# Antibody loops against the repressor KorC

An arginine, flanked by a glutamine and a lysine, sits near the end of a helix in the bacterial transcriptional repressor KorC. This protein is our target, and the binder is an antibody Fv with a heavy and a light chain.

Target sequence: MIRPETLRPFAEDWQAPTVDEIKEVLELIRQRKGLSKPLSGVDVADLVGLPGERGSGKGTRTFRRWVSKTNPSPIAYGAWSILAHLAGFGAIWDADRD

Starting design: VH: QVQLQQSDAELVKPGASVKISCKASGYILRNFDAHWVKQKPEQGLEWIGYIDPLYGTIKYNEKFKGKATLTADKSSSTAYMQLNSLTSEDSAVYFCKMNFGFYWGQGTTLTVSS VL: DIVMTQSQKFMSTSLGNRVSVTCKASQNVDEAVAWFQQKPGQSPKTLIYSATTRASGVPDRFTGSGSGTDFTLTINNVQSEDLAEYFCQQDYSNPWTFGGGTKLEIK

The two are predicted to dock like this:
């Protein structure tokens, strides 16, 4: 389901994931953590290092743009690479990983 | 893409043990977790348990504690399930599922025949 | 254990119709329900997770709905390749139990 071109180093023709691929990765993280509920925007912001609700709230707004139904913004490679790693795909930034 | 290849069908006698393997290919997956599911003919699906090799976490359905033992080899992206003290009630198709991309193995048919 | 009940074991329909497969949990499972499709002789395939979210690559004619205890998988514009058995599963609490399945036949 997750395309291999989303799981490679940025300089090696990396393609940003679709909204559906982001949601799948978040579900994989939820299952792996054994959580009953989906990760919140605050949870995602904390995982990838965006400002949380205690700060400006910019982190949760950024997340909402990545998964927007109507006009999604492409997720940044750094944030995506953290989520992909937490979901079990390993260190996608490391060309020597495999 | 990613494919999960399970070991071949087994025909064994009661009281024996069997070890079923599930290998991911297409990526090297050091941080996978694997679920195991039992399906008997004309019966539903039963969740057996899962293993997370990164954290060493293993969770079992209480019904299968002592029957199933889950292990994994991170370097080969392979999960294993050993079934002990086999009886005819253990005859079933066993599936592995790795959580990345919700991929299912092709199933391994186990037949326990006296 | 949380019991997942699919009250209809068999359903029959015609191409192009809409069908709904239901699943009832014995207690609240929030939205922690997945739907699987299993074609004859094949392994299951994930259709829906978190009650309403389609897995990547699943046609949009498959939709999931519900929360709490009552869940529905709806198949719009049924196609011949939808001949399969459909299962729900809760992943709210251990053990993660499945429904008994609903076999869909296409006339």
């Amino acid at each position: 389901m997750i395309r291999p071109e989303t799981l490679r180093p940025f300089a090696e023709d990396w393609q940003a994931p679709t909204v559906d691929e982001i949601k799948e990765v978040l579900e994989l993280i939820r299952q792996r953590k054994g959580l009953s509920k989906p990760l919140s925007g605050v949870d995602v912001a904390d995982l990838v290092g965006l400002p949380g609700e205690r700060g400006s709230g910019k982190g949760t707004r950024t997340f909402r743009r990545w998964v927007s139904k109507t006009n999604p913004s492409p997720i940044a490679y750094g944030a995506w690479s953290i989520l992909a790693h937490l979901a079990g795909f390993g260190a996608i930034w490391d060309a020597d990983r495999d | 893409q990613v494919q999960l290849q399970q070991s071949d069908a087994e025909l064994v006698k009661p009281g024996a043990s069997v070890k079923i393997s599930c290998k991911a290919s297409g990526y090297i997956l050091r941080n996978f977790d694997a679920h195991w599911v039992k399906q008997k003919p004309e019966q539903g699906l039963e969740w057996i348990g899962y293993i997370d090799p990164l954290y060493g976490t293993i969770k079992y359905n209480e019904k299968f504690k002592g029957k199933a033992t889950l292990t994994a080899d991170k370097s080969s992206s392979t999960a294993y399930m050993q079934l002990n003290s086999l009886t005819s009630e253990d005859s079933a198709v066993y599936f592995c599922k790795m959580n990345f991309g919700f991929y299912w193995g092709q199933g391994t048919t186990l037949t326990v025949s006296s | 254990d949380i019991v997942m009940t699919q009250s209809q074991k068999f359903m029959s329909t015609s191409l192009g119709n809409r069908v709904s497969v239901t699943c009832k949990a014995s207690q609240n499972v929030d939205e922690a329900v997945a739907w699987f499709q299993q074609k004859p002789g094949q392994s299951p395939k994930t259709l829906i997770y978190s009650a309403t979210t389609r897995a990547s690559g699943v046609p949009d004619r498959f939709t999931g709905s519900g929360s709490g205890t009552d869940f529905t998988l709806t198949i719009n514009n049924v196609q011949s390749e939808d001949l399969a058995e459909y299962f729900c599963q809760q992943d709210y609490s251990n053990p993660w139990t499945f429904g008994g399945g609903t076999k869909l036949e296409i006339k």

Every structure and outcome here comes from computation, and no affinity has been measured. Residues are numbered sequentially along each chain, without an antibody numbering scheme. Each round mutates the current lead, the best design so far. We begin with a design that cannot be placed on KorC with confidence.

## The heavy-chain loops and their light-chain neighbours

Q: In round 1, is predicted binding lost with heavy F32→T and heavy L54→I?

A: No, it is roughly preserved. CDR-H1 trades an aromatic ring for a small polar side chain, while CDR-H2 keeps a hydrophobic group with different branching. Neither version has a reliable pose, and the starting design remains the lead.

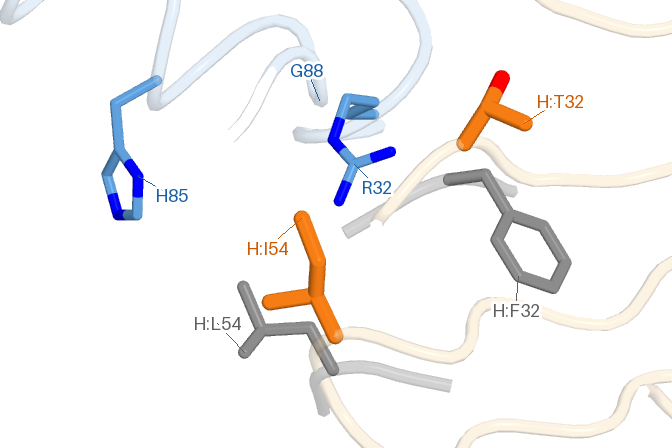
Heavy L54→I and F32→T are shown with target R32, H85 and G88, with old side chains gray, new ones orange and target residues blue. These views use one predicted model apiece and draw its polar contacts as dashes; the description keeps to bonds found in a majority of the models.

Q: Do heavy R30→K, heavy G101→P and light T53→N, in round 2, reduce the modelled hold on the target?

A: No, the hold is about the same. Lysine keeps the positive charge in CDR-H1, proline restricts the CDR-H3 backbone, and asparagine keeps CDR-L2 polar. The placement stays uncertain, and none is kept.

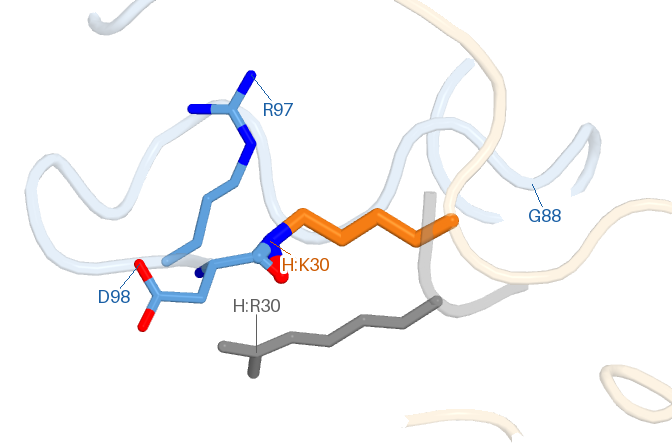
Heavy R30→K is shown with target G88, R97 and D98.

Q: Would round 3, with heavy D52→E, N99→T and Y103→T, be expected to bind better or worse than the current lead?

A: Worse. The acid in CDR-H2 grows longer, and CDR-H3 exchanges an amide and a large ring for threonines. There are no trustworthy contacts to explain the decline, and the lead stands.

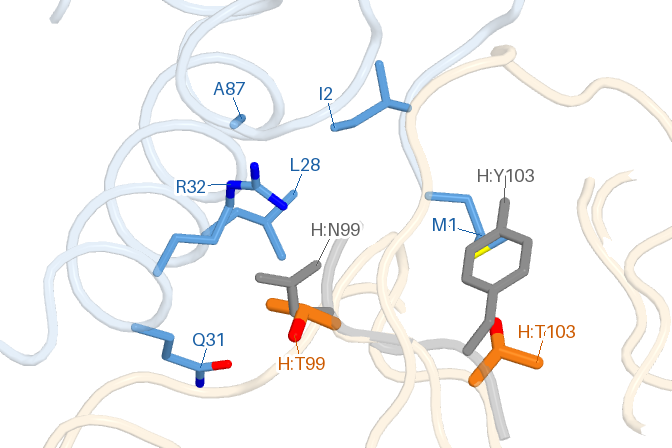
Heavy N99→T and Y103→T appear with target residues including M1, L28, Q31 and R32.

Q: With heavy I28→N and N99→L, does the round 4 variant retain less predicted affinity?

A: Yes, it retains less. A hydrophobic position in CDR-H1 turns polar, and a polar one in CDR-H3 turns hydrophobic. Without a dependable pose, we cannot tell which exchange matters. Both are discarded.

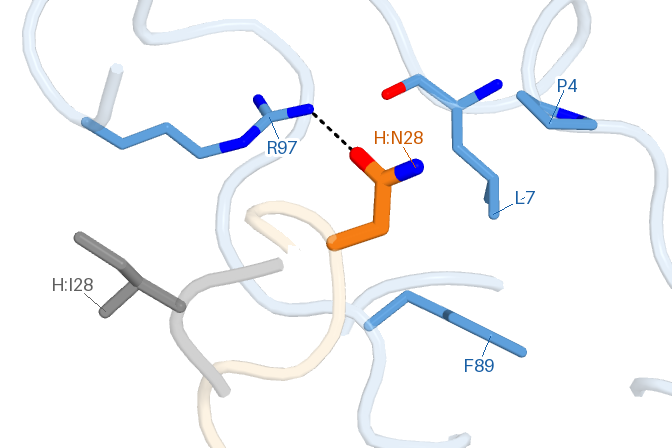
Heavy I28→N is shown with target P4, L7, F89 and R97, the old binder overlaid on the new pose.

Q: Weaker or stronger in the prediction: round 5, with heavy I28→S, heavy F102→L and light D30→F?

A: Weaker, so the lead is unchanged. CDR-H1 loses hydrophobic bulk, CDR-H3 loses a ring, and CDR-L1 swaps an acid for a ring. Both polar replacements of heavy I28 have accompanied a decline, though neither comes alone and the poses remain uncertain.

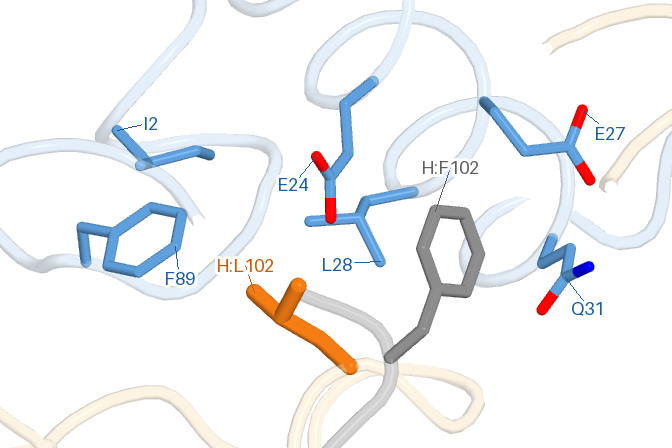
Heavy F102→L is shown with target residues including E24, E27, L28 and F89.

## Around light CDR-L2 and heavy CDR-H3

Q: Is predicted binding lost in round 6, with heavy F100→V and light Y49→H?

A: Yes, binding declines. Both side chains shrink, one in CDR-H3 and one in the framework beside CDR-L2. Less surface for packing is a possible cause, but no reliable pose supports it. Neither mutation is kept.

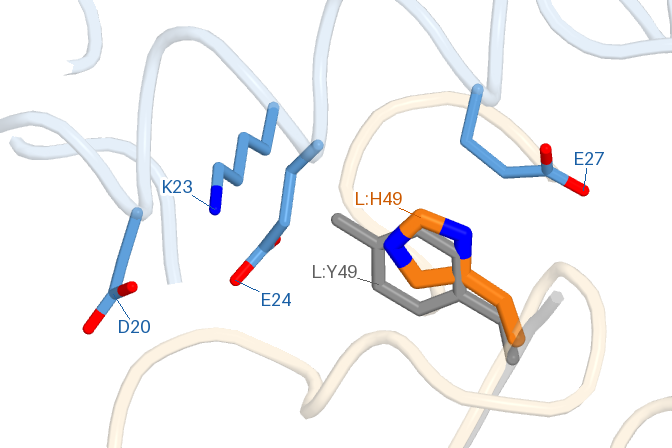
Light Y49→H appears with target D20, K23, E24 and E27.

Q: In round 7, do heavy L54→E and light S50→N loosen the modelled hold?

A: Yes, the hold is reduced, and we keep the lead. A hydrophobic CDR-H2 residue becomes charged, and a small hydroxyl in CDR-L2 becomes a larger amide. Burying a charge can be costly, but the model is too uncertain to show whether that happens here.

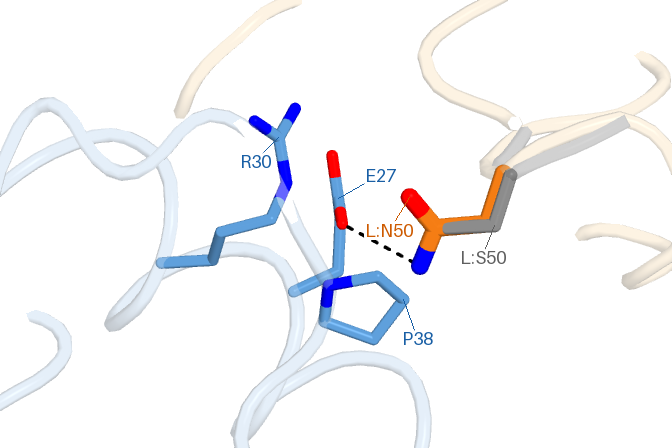
Light S50→N is shown with target E27, R30 and P38.

Q: Should heavy F32→Y, heavy G101→D and light D91→E make round 8 bind better or worse?

A: Worse, by prediction. CDR-H1 gains a hydroxyl, CDR-H3 gains a negative charge in place of flexible glycine, and the acid in CDR-L3 lengthens. No firm contacts account for the result, and all three are dropped.

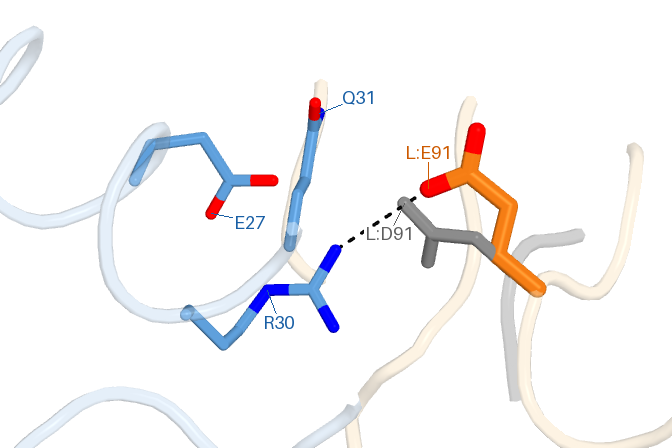
Light D91→E is shown with target E27, R30 and Q31.

Q: Does round 9, carrying heavy L54→T, heavy G101→V and light Y49→I, retain less computed affinity?

A: Yes, less, and the lead stays. All three newcomers branch close to the backbone, which limits the shapes a chain can adopt. Replacing light Y49 has again coincided with a decline, but the companion mutations and an unsettled pose leave the cause open.

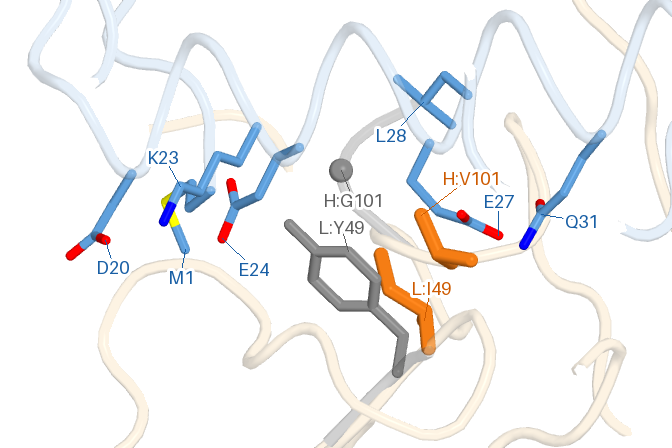
Light Y49→I and heavy G101→V appear with target residues including E24, E27, L28 and Q31.

Q: Weaker or stronger, as modelled: round 10, with heavy L29→F, F100→Y and G101→Y?

A: Neither. Extra aromatic surface in CDR-H1 and CDR-H3 leaves predicted binding about level and the placement still in doubt. The starting design remains the lead.

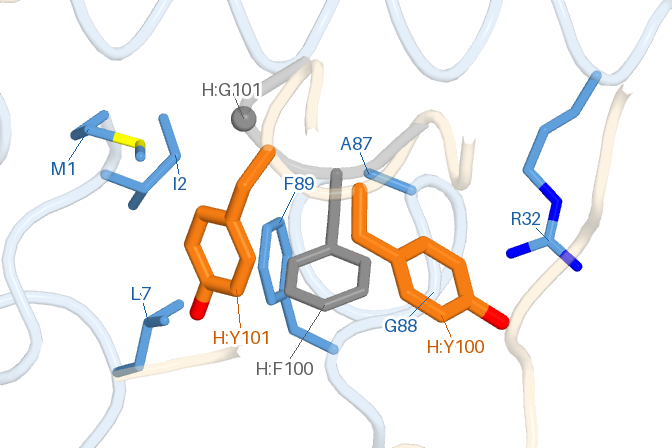
Heavy F100→Y and G101→Y are shown with target residues including M1, R32, G88 and F89.

## Heavy CDR-H2, CDR-H1 and the light-chain loops

Q: Is predicted binding lost with heavy Y50→W and light W96→Y in round 11?

A: No, it is gained, and this variant becomes the current lead. Where there was no reliable pose, heavy W50 in CDR-H2 now lies against target Q31 and R32. Its broad indole ring plausibly suits these long side chains, which offer both carbon stems and flat polar tips. Light Y96 in CDR-L3 makes no consistent contact with KorC. It could still help indirectly, so the credit belongs to the pair.

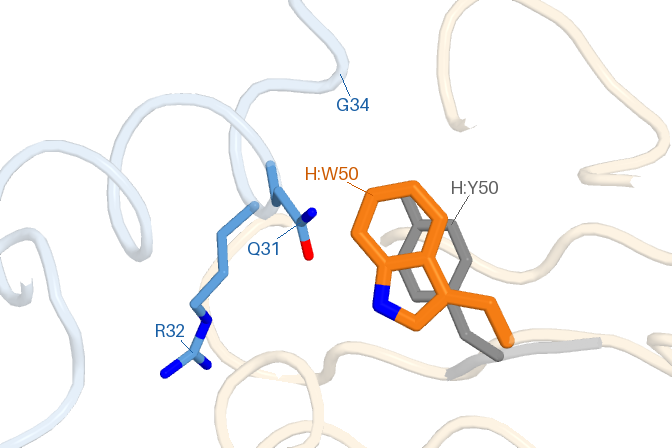
Heavy Y50→W is shown with target Q31, R32 and G34.

Q: Do heavy F32→K and light S56→P, in round 12, reduce the modelled hold?

A: Yes, sharply, and the pose is no longer dependable. In the lead, heavy F32 only grazes target R32 and G88, while light S56 in CDR-L2 rests on target M1 and hydrogen-bonds to its backbone. Proline has neither a hydroxyl nor a backbone NH to offer, and lysine may bring a positive charge too near target R32. Either could contribute, and both are rejected.

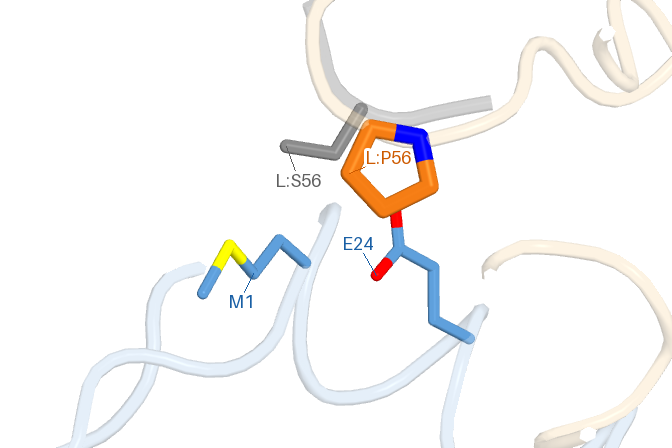
Light S56→P appears with target M1 and E24, the variant overlaid on the earlier pose.

Q: Would round 13, with heavy L29→S, heavy N31→V and light D91→E, be expected to bind better or worse than the current lead?

A: Worse, and its placement becomes uncertain, so the lead stays. In the lead, heavy L29 brushes target G88 and F89. Heavy N31 sits against G88 and uses its backbone to hydrogen-bond with target R32 and G88. Light D91 forms a salt bridge with target R30 while lying near the like charge of target E27.

Valine might distort the CDR-H1 backbone, and serine removes hydrophobic bulk. The longer glutamate might upset the balance between attraction and repulsion. That would also fit round 8, although neither round isolates it.

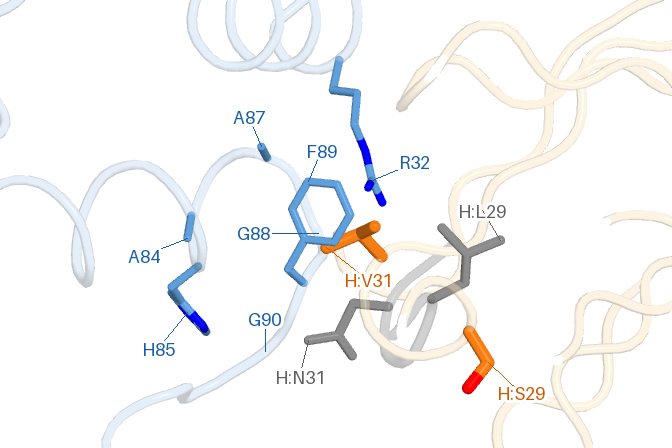
Heavy N31→V and L29→S appear with target residues including R32, G88 and F89, the variant overlaid on the earlier pose.

Q: With heavy N31→D and G101→Y, does round 14 retain less predicted affinity?

A: No, it holds more, and both mutations join the lead. Aspartate is shaped much like asparagine and keeps the same backbone bonds and the packing on target G88. Heavy G101 has no consistent contact, whereas Y101 reaches target Q31. Elsewhere, heavy R30 gains packing on target G90 and heavy W50 on target G34, while heavy F102 leaves target E24.

The ring may fill empty space, and the acid may suit the positive surroundings of target R32. Tyrosine at this position also features in round 10 without a gain, so its value may depend on the rest of the design.

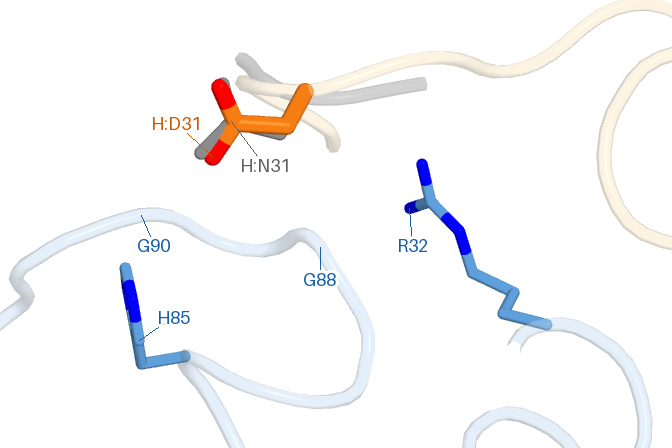
Heavy N31→D is shown with target R32, H85, G88 and G90.

## Heavy CDR-H3 and the surrounding loops

Q: Weaker or stronger in the prediction: round 15, with heavy I28→L and Y101→D?

A: Much weaker, and neither is kept. Heavy I28 lies against target L7, while leucine shifts to target P4 and F89. Heavy D101 only skims target Q31, which the tyrosine covers. Heavy R30 also loses its hydrogen bond to the backbone of target R97. Losing the ring and displacing CDR-H1 are both plausible causes, and the round cannot separate them.

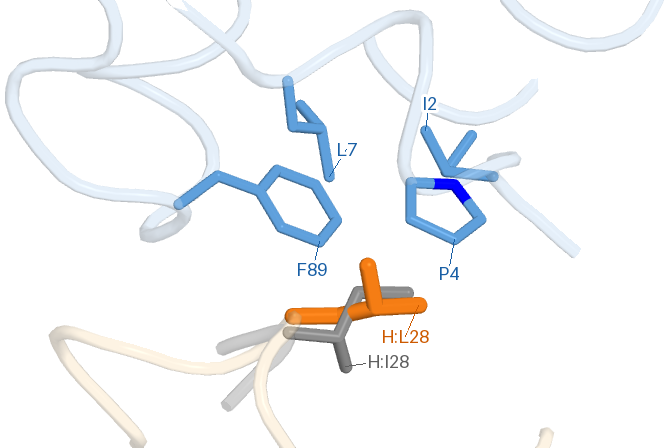
Heavy I28→L is shown with target I2, P4, L7 and F89.

Q: Is predicted binding lost in round 16, with heavy F100→P, light A32→P and light A55→L?

A: No, it is gained, and all three are carried forward. Heavy F100 rests on target Q31 and hydrogen-bonds to it through the backbone. Proline instead settles against target L28, G88 and F89, a largely nonpolar patch that should suit its compact ring. In CDR-L1, light A32 only grazes target S36, whereas P32 presses against target R30. In CDR-L2, light L55 just reaches target E24, where alanine has no consistent contact.

The interface also rearranges. Heavy D33 gains a salt bridge with target R32, and heavy Y101 now lies against target M1 and F89. Heavy R30 gives up its packing on target G90 but escapes the like charge of target R97, and heavy D31 loses its backbone bond to target G88. The prolines may help by fixing loop shapes, though no single mutation can claim the gain.

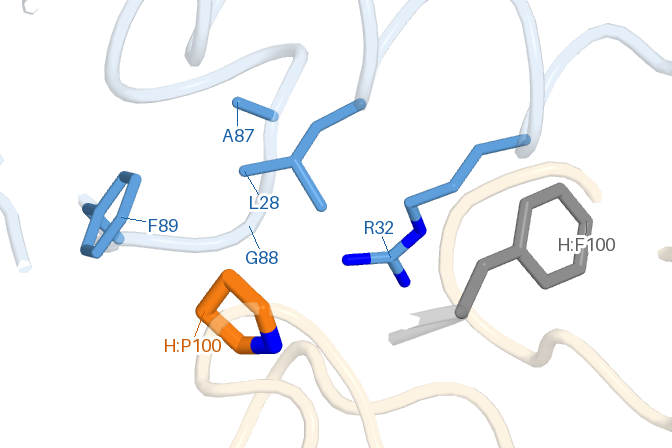
Heavy F100→P is shown with target L28, R32, A87, G88 and F89, the old binder overlaid on the new pose.

Q: In round 17, do heavy D52→T, P100→Y and Y101→M loosen the modelled hold?

A: Yes, greatly, and no reliable pose remains. Threonine cannot replace the salt bridge between heavy D52 and target R32. Tyrosine may be too bulky for the place proline occupies against target L28, G88 and F89, and methionine lacks the ring that lies on target M1 and F89. With these changed together, the blame cannot be divided. The lead stands.

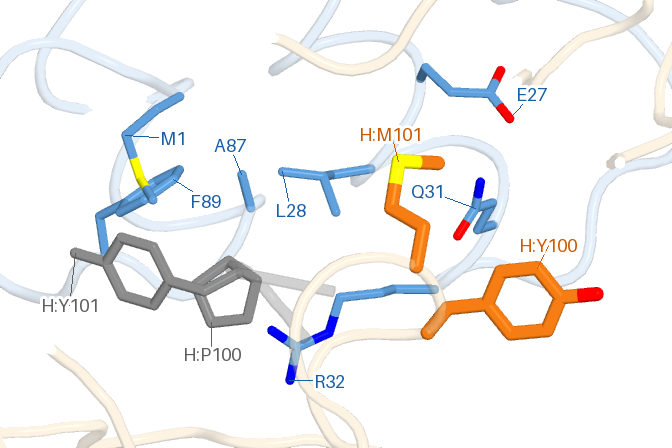
Heavy P100→Y and Y101→M appear with target residues including M1, L28 and F89, the variant overlaid on the earlier pose.

Q: Would heavy L54→F and Y103→V make round 18 bind better or worse than the current lead?

A: Worse, by prediction, so both are dropped. Heavy F54 keeps the leucine's packing on target R32 and extends to target H85 and L86, while V103 loses the tyrosine's light touch on target M1. New hydrogen bonds link heavy N99 to target Q31 and the light S56 backbone to target E24.

However, heavy W50 leaves target G34, heavy Y55 leaves target K33, and light P32 leaves target R30. The mutations may shift the whole fit, so that local gains cost packing elsewhere.

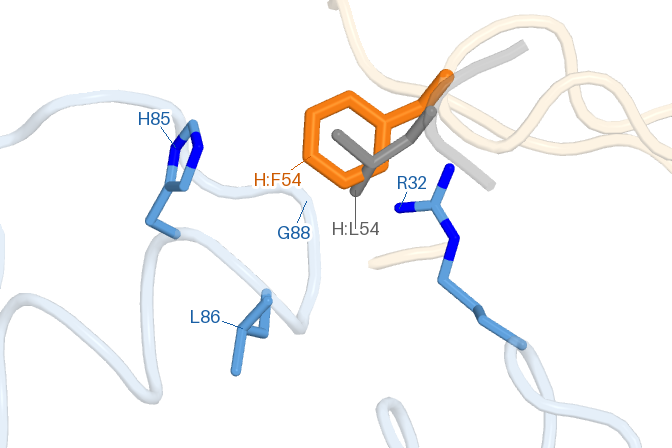
Heavy L54→F is shown with target R32, H85, L86 and G88.

## What KorC wants from a binder

The best design is the round 16 variant, carrying heavy N31→D, Y50→W, F100→P and G101→Y with light A32→P, A55→L and W96→Y. It is predicted to bind far better than the start, although its modelled interface is only moderately certain.

Final design: VH: QVQLQQSDAELVKPGASVKISCKASGYILRDFDAHWVKQKPEQGLEWIGWIDPLYGTIKYNEKFKGKATLTADKSSSTAYMQLNSLTSEDSAVYFCKMNPYFYWGQGTTLTVSS VL: DIVMTQSQKFMSTSLGNRVSVTCKASQNVDEPVAWFQQKPGQSPKTLIYSATTRLSGVPDRFTGSGSGTDFTLTINNVQSEDLAEYFCQQDYSNPYTFGGGTKLEIK

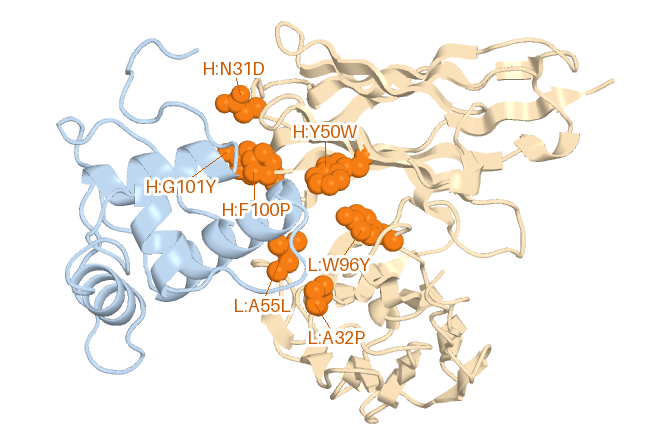
The whole final complex shows the target in pale blue, the binder in pale orange and the side chains that differ from the start as orange spheres.

The predictions favor surrounding target R32. Acids at heavy D33 and D52 pair with its charge, the backbone of heavy D31 and F32 hydrogen-bonds to it, and heavy W50, L54 and Y55 pack around it.

They also favor nonpolar rings in CDR-H3: compact heavy P100 against target L28, G88 and F89, aromatic Y101 against target M1 and F89, and F102 against target E24 and L28. At the edges, opposite charges pair heavy R30 with target D98, light D30 with target K37, and light D91 with target R30. Small polar side chains suit light S50 and S56, which bond to target E27 and the M1 backbone, while the ring of light Y49 lies on E27.

Because mutations always come in groups, the cautions are inferences. The predictions argue against adding positive charge or removing an acid beside target R32, putting an acid at heavy 101 or a proline at light 56, lengthening light D91, and adding bulk that may displace neighbouring contacts.